The target was a RelE/ParE family toxin from a Sulfurimonas type II toxin-antitoxin system, possibly one domain of it: MSFISKDSKNRALNFKSQLDNKINNLVGFPYKFKQSENHSDVNVRDMTFKGYTVTYLVENENDRISILDIYKWIDK

The starting binder was an antibody Fv: VH: EVQLVESGGGLVQPGGSLRLSCATSGFTFSDKIMSWVRQPPGKALEWLGFIRSKENGETTEYSASVKGRFSISRDNSQSILYLQMNTLRAEDSATYYCARFRLMYRTLDYWGQGTSVTVSS VL: DIVMTQSPSSLAVSAGEKVTMSCKSSQSLQEPGYDRNTLAWYQQKPGQSPKLLIYWASKRYSGVPDRFTGSGSGTDFTLTINGVQAEDLAVYYCKQGVTPQTFGGGTKLELK

A model of the two together, with the target as the first chain:
């Protein structure tokens, strides 16, 4: 049986909350960050957040922004 | 045909609460950012807030004027948008509109006809 | 919050005349790296709900007559009606689409 410490859970929740806020703030400027070099689609963008690269998709037909990947530059 | 129909307006005393509904049809509601806008009689339009799509977690944003008093929610199975208004004040008296936000254009492309709210002693 | 300032607050013109109205934002509305601005114009006729006229500062929405022209970039925007008609009696609002979204105070168009 594995247990998640309260401190580790709080850090994960804070990261998710701050990331969600950053993604949510793209509504006015969805193309603010550069096109992802890992994708040919111009709607796939890369945002840097707390040392991570967050790859997101602007879905104009569905009027939403979707997170496709989160990775740390060093880990790649 | 896209339709937005607000309901639930009326007369309410200061400090009271009211819930407005916006029934929608003609589009995939769960995919869309949905907004509330109000207009006091004879005055300008005021954006109140919006609620994001199901895929974006249905998170909300509010104007400073209503934050903490108003709450936007949605029922994706019935395609209904809600505005819960608490601690109402006389300055909340207005016509309330729901509107659909389009990410591509950053615009409110369809509006309901509005529902009237009067906050009076 | 981005403040949207419209001028004049009202104006009256004769049918067939050219009308120009101003909208200014307290911050740039230009999307970085693009030639588009997160600025829209709405028309509200007496007793009616607002309707979309212009998006991206200069693009006419479907069904909007050619006499309506949006222009400007950054912080300064203009709506022009070239050859005003009787059905154009309305209040015109600009709105920025950055969160939190804000409307201008409106420009009321009256016909003599």
């Amino acid at each position: 049986m594995s247990f998640i410490s309260k401190d580790s859970k709080n850090r994960a929740l804070n990261f998710k909350s701050q990331l969600d806020n950053k993604i949510n703030n793209l509504v006015g400027f969805p193309y603010k960050f550069k096109q992802s070099e890992n994708h040919s689609d111009v709607n796939v963008r890369d945002m840097t957040f707390k040392g991570y690269t967050v790859t997101y998709l602007v879905e104009n037909e569905n009027d939403r922004i979707s997170i496709l990947d989160i990775y740390k530059w060093i880990d790649k | 045909e896209v339709q937005l129909v607000e309901s639930g307006g009326g007369l309410v005393q200061p400090g009271g609460s009211l819930r407005l509904s916006c029934a929608t049809s003609g589009f995939t509601f769960s995919d869309k950012i949905m907004s509330w806008v109000r207009q006091p009689p004879g005055k300008a339009l005021e954006w109140l807030g919006f609620i994001r799509s199901k895929e974006n977690g249905e998170t909300t944003e509010y104007s400073a004027s209503v934050k903490g008093r108003f709450s936007i929610s949605r029922d994706n199975s019935q395609s209904i948008l809600y505005l819960q208004m608490n601690t109402l004040r006389a300055e909340d008296s207005a016509t309330y509109y729901c509107a659909r936000f389009r990410l591509m254009y950053r615009t409110l492309d369809y509006w309901g006809q509005g529902t009237s709210v009067t906050v009076s002693s | 919050d981005i403040v949207m300032t419209q001028s004049p607050s009202s104006l009256a013109v004769s049918a067939g005349e050219k009308v120009t109205m101003s909208c200014k934002s307290s911050q740039s509305l230009q999307e970085p790296g693009y030639d588009r601005n997160t600025l829209a114009w709405y028309q509200q006729k007496p007793g009616q709900s607002p309707k979309l006229l212009i998006y991206w500062a200069s693009k006419r929405y479907s069904g909007v007559p050619d006499r309506f022209t949006g222009s400007g970039s950054g912080t300064d925007f203009t709506l022009t009606i070239n050859g005003v008609q009787a059905e154009d009696l309305a209040v015109y609002y600009c709105k920025q689409g950055v969160t939190p979204q804000t409307f201008g105070g409106g420009t009321k168009l009256e016909l003599k």

The site comprised helical Asn24, Val27 and Gly28, the loop from Phe29 to Tyr31, and the stretch from Asn60 to Ile65. The heavy chain (HC) covered Val27 and formed salt bridges with Asp63 and Arg64, while the light chain (LC) lay against Phe29 and Tyr31. Residues without a chain label belong to the target, and each chain is numbered sequentially. All structures were computed, and every binding outcome was derived from them rather than measured. Each mutant was made from the best design so far, termed the parent.

## Mutant 1

The binder with LC Glu31Pro, Val98Leu and Gln101Phe was predicted to bind far less avidly than the parent. LC Glu31 had rested on Phe29 and Tyr31 and hydrogen-bonded to the Tyr31 backbone, and LC Val98 had touched Phe29. LC Gln101 had no steady contact. The mutant could not be placed reliably, leaving the responsible change unknown.

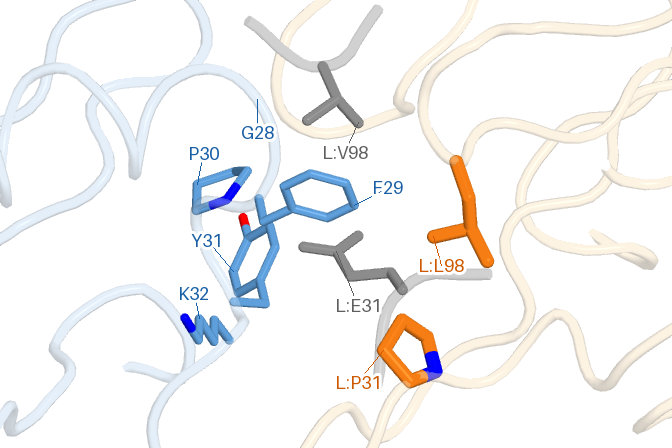
LC Glu31Pro and Val98Leu beside Phe29 and Tyr31, with old side chains gray, new ones orange and target residues blue. Dashes in these pictures mark polar contacts in a single prediction; the discussion ignores those that don't recur across predictions.

## Mutant 2

Carrying HC Glu55Asp with LC Glu31Val and Arg36Val, the modelled complex appeared far less stable. HC Glu55 had lain against Arg64, and LC Arg36 had grazed Tyr31. Aspartate shortened the reach toward Arg64, and valine could not supply LC Glu31's hydrogen bond, but without a dependable pose neither explanation could be checked.

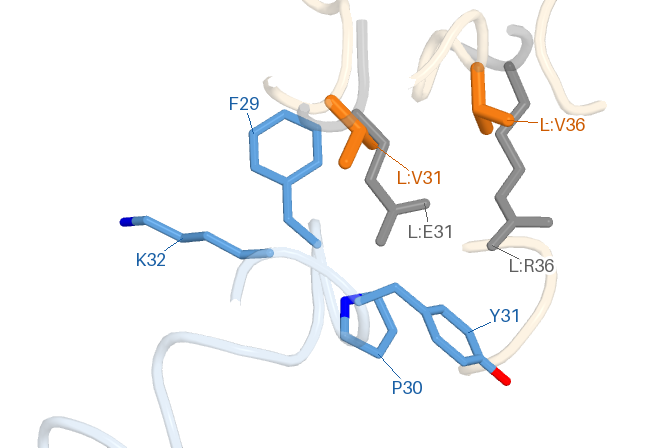
LC Glu31Val and Arg36Val near Phe29 and Tyr31, with the mutant superimposed on the parent's pose.

## Mutant 3

HC Asp31Glu and Thr59Arg with LC Leu29Ile gave a far worse predicted binder. HC Asp31 had formed a salt bridge with Arg64, HC Thr59 had hydrogen-bonded to Asn24, and LC Leu29 had only brushed Phe29. No convincing pose emerged. Of the three, arginine in place of a small hydroxyl side chain was chemically the most drastic.

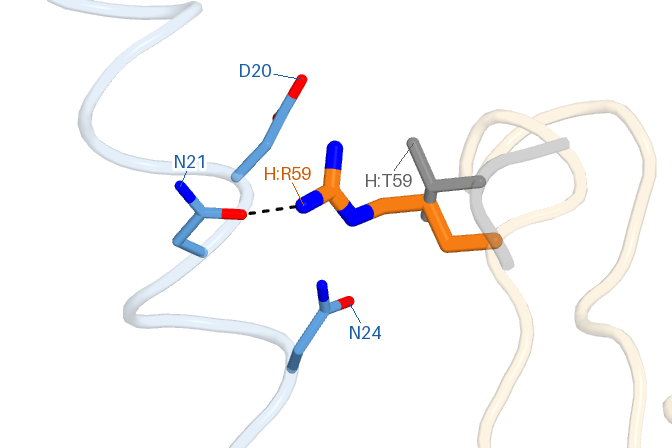
HC Thr59Arg near Asn21 and Asn24.

## Mutant 4

With HC Phe50Val, Arg52Ser and Leu103Asp, predicted binding was far weaker than in the parent. HC Phe50 and Leu103 had both covered Val27, the leucine also reaching Pro30, Asp63 and Arg64, while HC Arg52 had hydrogen-bonded to Asn24. The mutant's placement was uncertain. Aspartate plausibly suited neither the nonpolar patch nor the neighbouring Asp63.

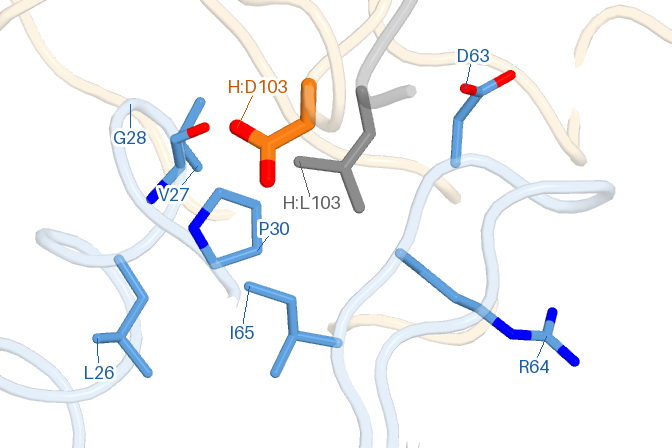
HC Leu103Asp near Val27, Pro30 and Asp63, with the mutant superimposed on the parent's pose.

## Mutant 5

In the mutant with HC Lys32Ser and LC Glu31Met and Arg36Ala, the computed interaction was greatly weakened. No reliable complex was obtained. Serine could not reproduce the salt bridge from HC Lys32 to Asp63, although the two LC changes beside Tyr31 may also have contributed.

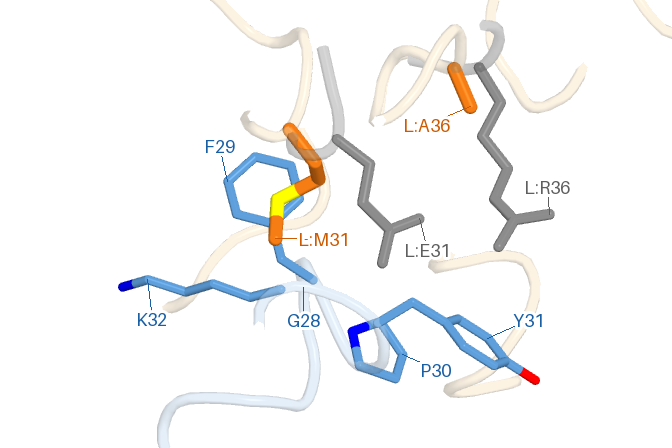
LC Glu31Met and Arg36Ala near Phe29 and Tyr31, with the mutant superimposed on the parent's pose.

## Mutant 6

The mutant with HC Glu55Arg, Gly57Ala and Met104Lys was predicted to bind better, and it became the parent. HC Met104 had touched Asn60, and lysine kept that contact while adding a salt bridge to Glu61. HC Ala57 barely reached Lys16, and HC Arg55 lay against Arg64 despite their like charges. The new ion pair was the likeliest source of the gain, though it was not tested alone.

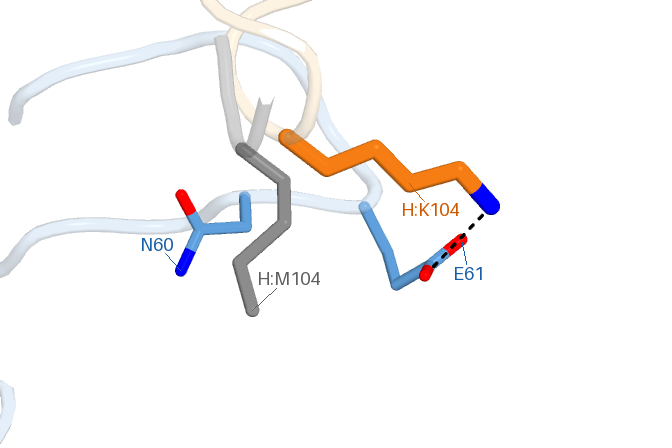
HC Met104Lys with Asn60 and Glu61.

## Mutant 7

The binder with HC Arg52Leu and Leu103Ser and LC Glu31Arg was expected to bind far less avidly. HC Arg52 had hydrogen-bonded to Asn24 and the Ile65 backbone, which leucine could not do, and serine offered little of HC Leu103's cover for Val27. The charge beside Tyr31 was also reversed. The pose was too uncertain to separate these effects.

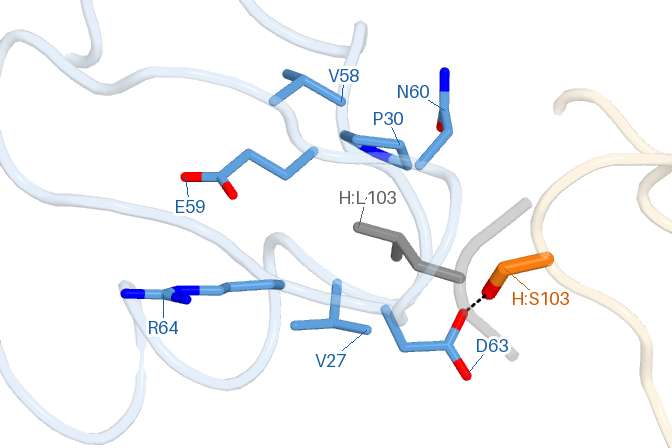
HC Leu103Ser near Val27, Asn60 and Asp63.

## Mutant 8

Carrying HC Asn56Leu and Arg102Trp with LC Arg36Tyr, the predicted complex appeared far less stable. HC Arg102 had paired with Asp63 and hydrogen-bonded to the Glu61 backbone, HC Asn56 had bonded to the Ile65 backbone, and LC Arg36 had touched Tyr31. No trustworthy pose was found, perhaps because large uncharged side chains replaced these polar anchors.

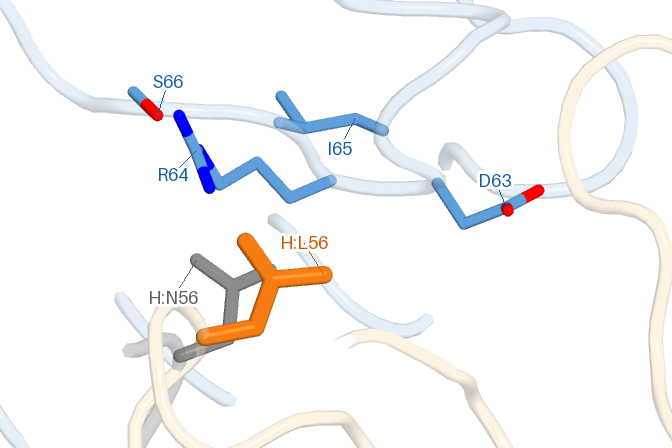
HC Asn56Leu near Arg64 and Ile65, with the mutant superimposed on the parent's pose.

## Mutant 9

HC Phe50Met with LC Glu31Pro and Thr99Glu gave a better predicted binder, which became the parent. The pose shifted, with HC Arg52 moving from Asn24 to Asn25. HC Met50 gave up phenylalanine's contacts with Asn24 and Val27, while HC Ile33 came onto Val27 and LC Glu99 onto Gly28. LC Pro31 touched Tyr31 without glutamate's hydrogen bond. That bond was therefore dispensable here, and the proline shared with mutant 1 was not harmful in every setting.

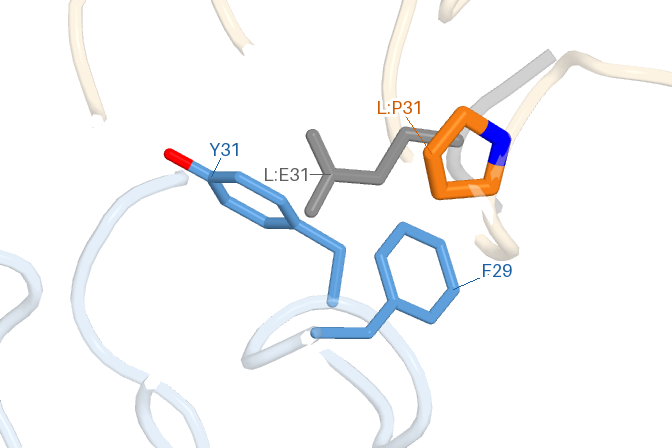
LC Glu31Pro beside Phe29 and Tyr31, with the old binder superimposed on the new pose.

## Mutant 10

With LC Pro32Asp, Gly97Ser and Val98Leu, predicted binding was about as strong as in the parent, which was retained. LC Asp32 kept proline's backbone hydrogen bond to Arg45, and added contact with Lys34 and a bond to the Gln35 backbone. LC Ser97, like glycine, only skimmed Phe29. LC Leu98 touched Tyr31 instead of Phe29, and HC Arg106 also left Phe29, so gains and losses may have cancelled.

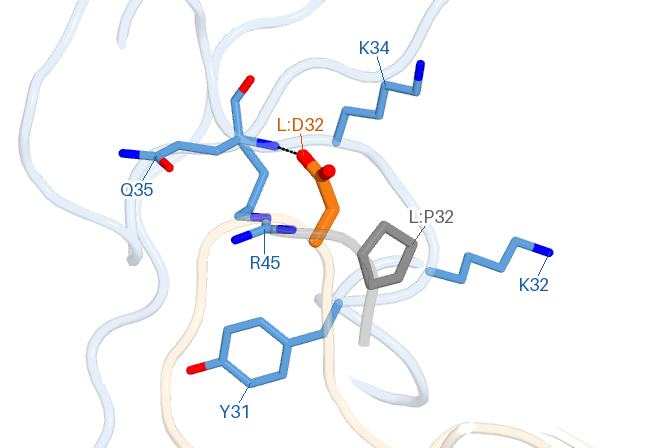
LC Pro32Asp with Lys34, Gln35 and Arg45.

## Mutant 11

In the mutant with HC Arg52Leu and Arg106His and LC Gly33Leu, the modelled interaction was greatly weakened. HC Leu52 still touched Val27 but lost the hydrogen bond to the Asn25 backbone, and HC Thr59 lost its bond to Asn25 too. HC His106 kept the bond to Gly28 but moved from Phe29 to Pro30, and LC Leu33 reached Lys34 and Arg45. As in mutants 4 and 7, removing HC Arg52 accompanied a large loss, suggesting that its polar reach mattered.

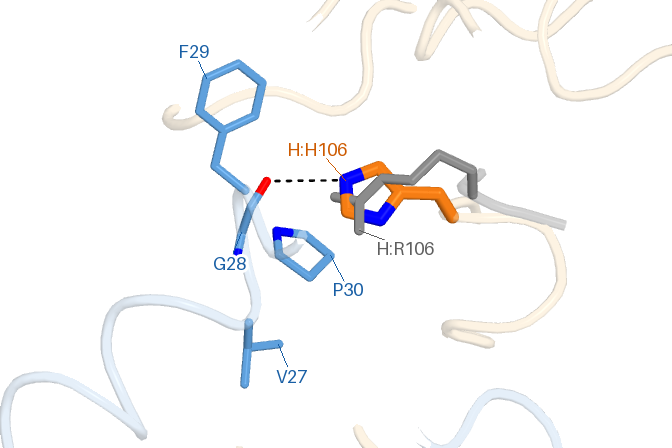
HC Arg106His beside Gly28, Phe29 and Pro30.

## Mutant 12

The mutant with HC Thr59Pro and LC Tyr34Arg and Val98Leu was predicted to bind far worse. It had no well-defined pose. Proline lacked the hydroxyl for HC Thr59's hydrogen bond to Asn25, and arginine replaced a ring that had rested on Tyr31 and Val42. These seemed likelier causes than LC Val98Leu, which mutant 10 had accommodated.

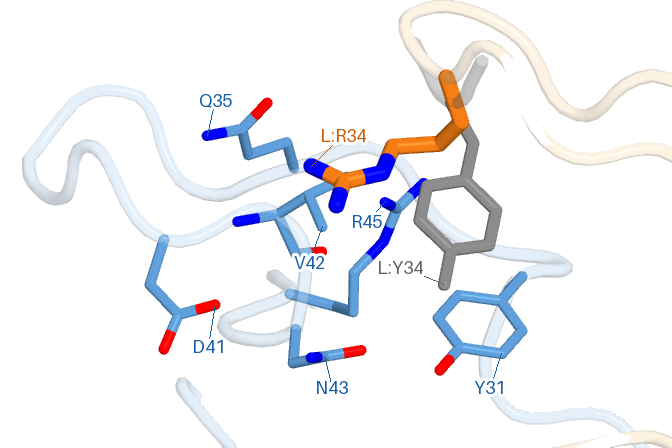
LC Tyr34Arg near Tyr31, Val42 and Arg45, with the mutant superimposed on the parent's pose.

## Mutant 13

The binder with HC Arg55Phe, Thr59Ser and Arg106His was expected to bind less avidly. HC Phe55 stayed against Arg64 without the like-charge pairing. However, HC Ser59 lost the hydrogen bond to Asn25, and HC His106 kept Phe29 but lost the bond to the Gly28 backbone. These losses may have outweighed any electrostatic relief.

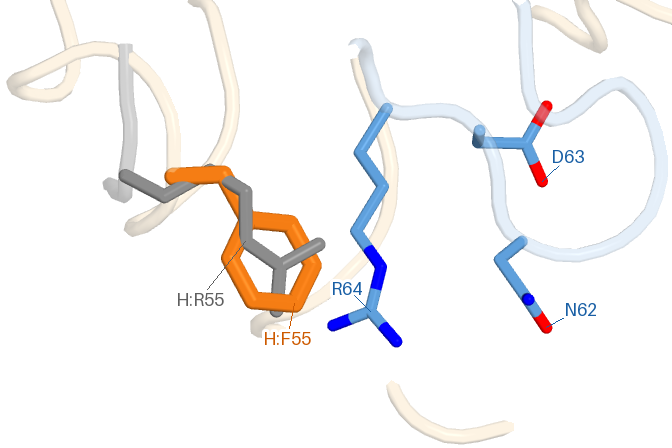
HC Arg55Phe beside Arg64.

## Mutant 14

Carrying HC Arg106Met with LC Pro32Asp and Gly97Ser, the modelled complex appeared more stable, and this mutant became the parent. HC Met106 exchanged arginine's Gly28 hydrogen bond and Phe29 contact for packing against Pro30 and Tyr31, rings well suited to a flexible nonpolar chain. LC Asp32 again reached Lys34 and Gln35, while LC Ser97 remained marginal. Both LC changes had appeared in the neutral mutant 10, which pointed to methionine, although that mutant also differed at LC position 98.

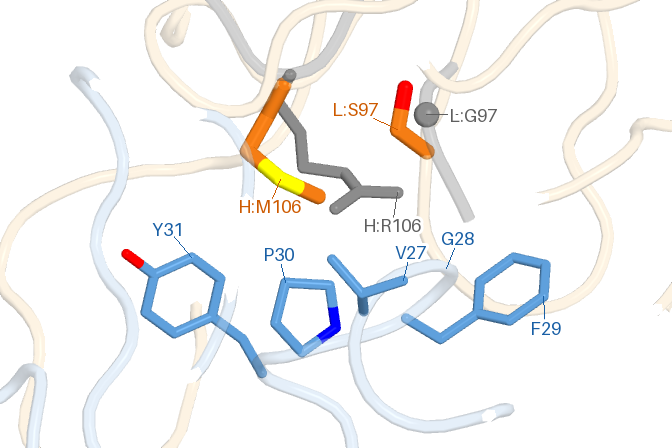
HC Arg106Met and LC Gly97Ser beside Phe29, Pro30 and Tyr31.

## Mutant 15

HC Asp31Gly and Asn56Tyr with LC Val98Ala gave a worse predicted binder. HC Tyr56 kept Asn24 and Val27 and added Arg64 and Ile65, including a hydrogen bond to the Ile65 backbone. The other two positions scarcely touched the target before or after. LC Pro31 lost Tyr31 and LC Asp32 lost Arg45, so the local gain may have come at the light chain's expense.

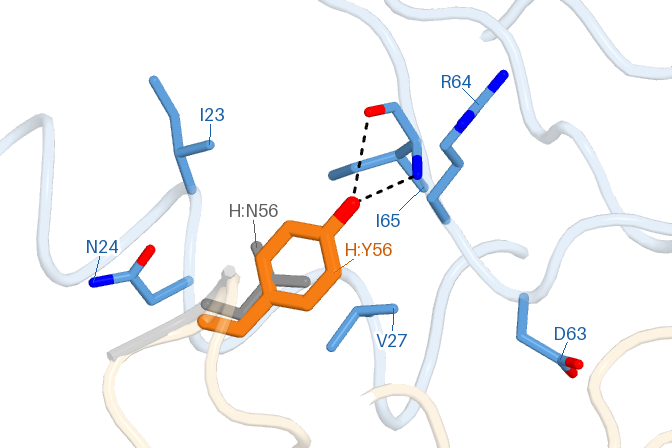
HC Asn56Tyr among Asn24, Val27, Arg64 and Ile65.

## Mutant 16

With HC Lys32Glu, Arg55Tyr and Ala57Gly, predicted binding was far weaker than in the parent. HC Glu32 lost lysine's salt bridge to Asp63, and HC Arg102 and Lys104 lost contacts with Glu61. HC Tyr55 left Arg64, and HC position 57 remained peripheral. Charge reversal beside this acidic patch was the most plausible cause, consistent with mutant 5.

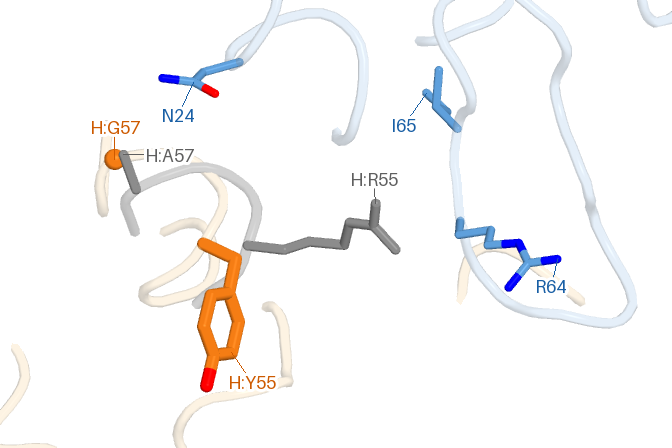
HC Arg55Tyr and Ala57Gly near Asn24, Arg64 and Ile65.

## The resulting design

Mutant 14 was best overall, with a confidently modelled interface and far better predicted binding than the starting Fv: VH: EVQLVESGGGLVQPGGSLRLSCATSGFTFSDKIMSWVRQPPGKALEWLGMIRSKRNAETTEYSASVKGRFSISRDNSQSILYLQMNTLRAEDSATYYCARFRLKYMTLDYWGQGTSVTVSS VL: DIVMTQSPSSLAVSAGEKVTMSCKSSQSLQPDGYDRNTLAWYQQKPGQSPKLLIYWASKRYSGVPDRFTGSGSGTDFTLTINGVQAEDLAVYYCKQSVEPQTFGGGTKLELK

It carried HC Phe50Met, Glu55Arg, Gly57Ala, Met104Lys and Arg106Met, with LC Glu31Pro, Pro32Asp, Gly97Ser and Thr99Glu.

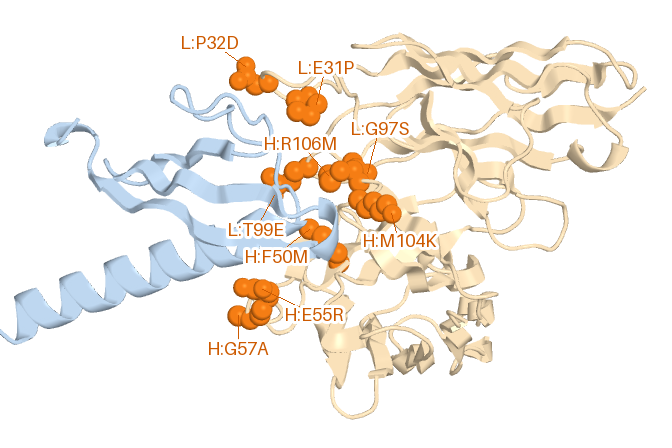
The final complex, with the target pale blue, the binder pale orange and changed side chains as orange spheres.

Because changes always came in groups, the target's preferences were inferred rather than isolated. The predictions favored positive side chains at HC 32, 102 and 104, facing Asp63 and Glu61. They favored nonpolar cover from Val27 to Tyr31, supplied by HC Ile33, Met50, Leu103 and Met106 and by LC Pro31 and Tyr34. The helix around Asn25 suited the hydrogen-bonding HC Arg52 and Thr59, while the acidic LC Asp32 and Glu99 lay against Lys34 and Lys32, respectively.

The predictions disfavored removing or reversing the positive charges near Asp63, placing small polar residues at HC 103, and replacing HC Arg52 or Thr59. Bulkier residues at HC 56 also appeared only in poorer designs, even when they added contacts.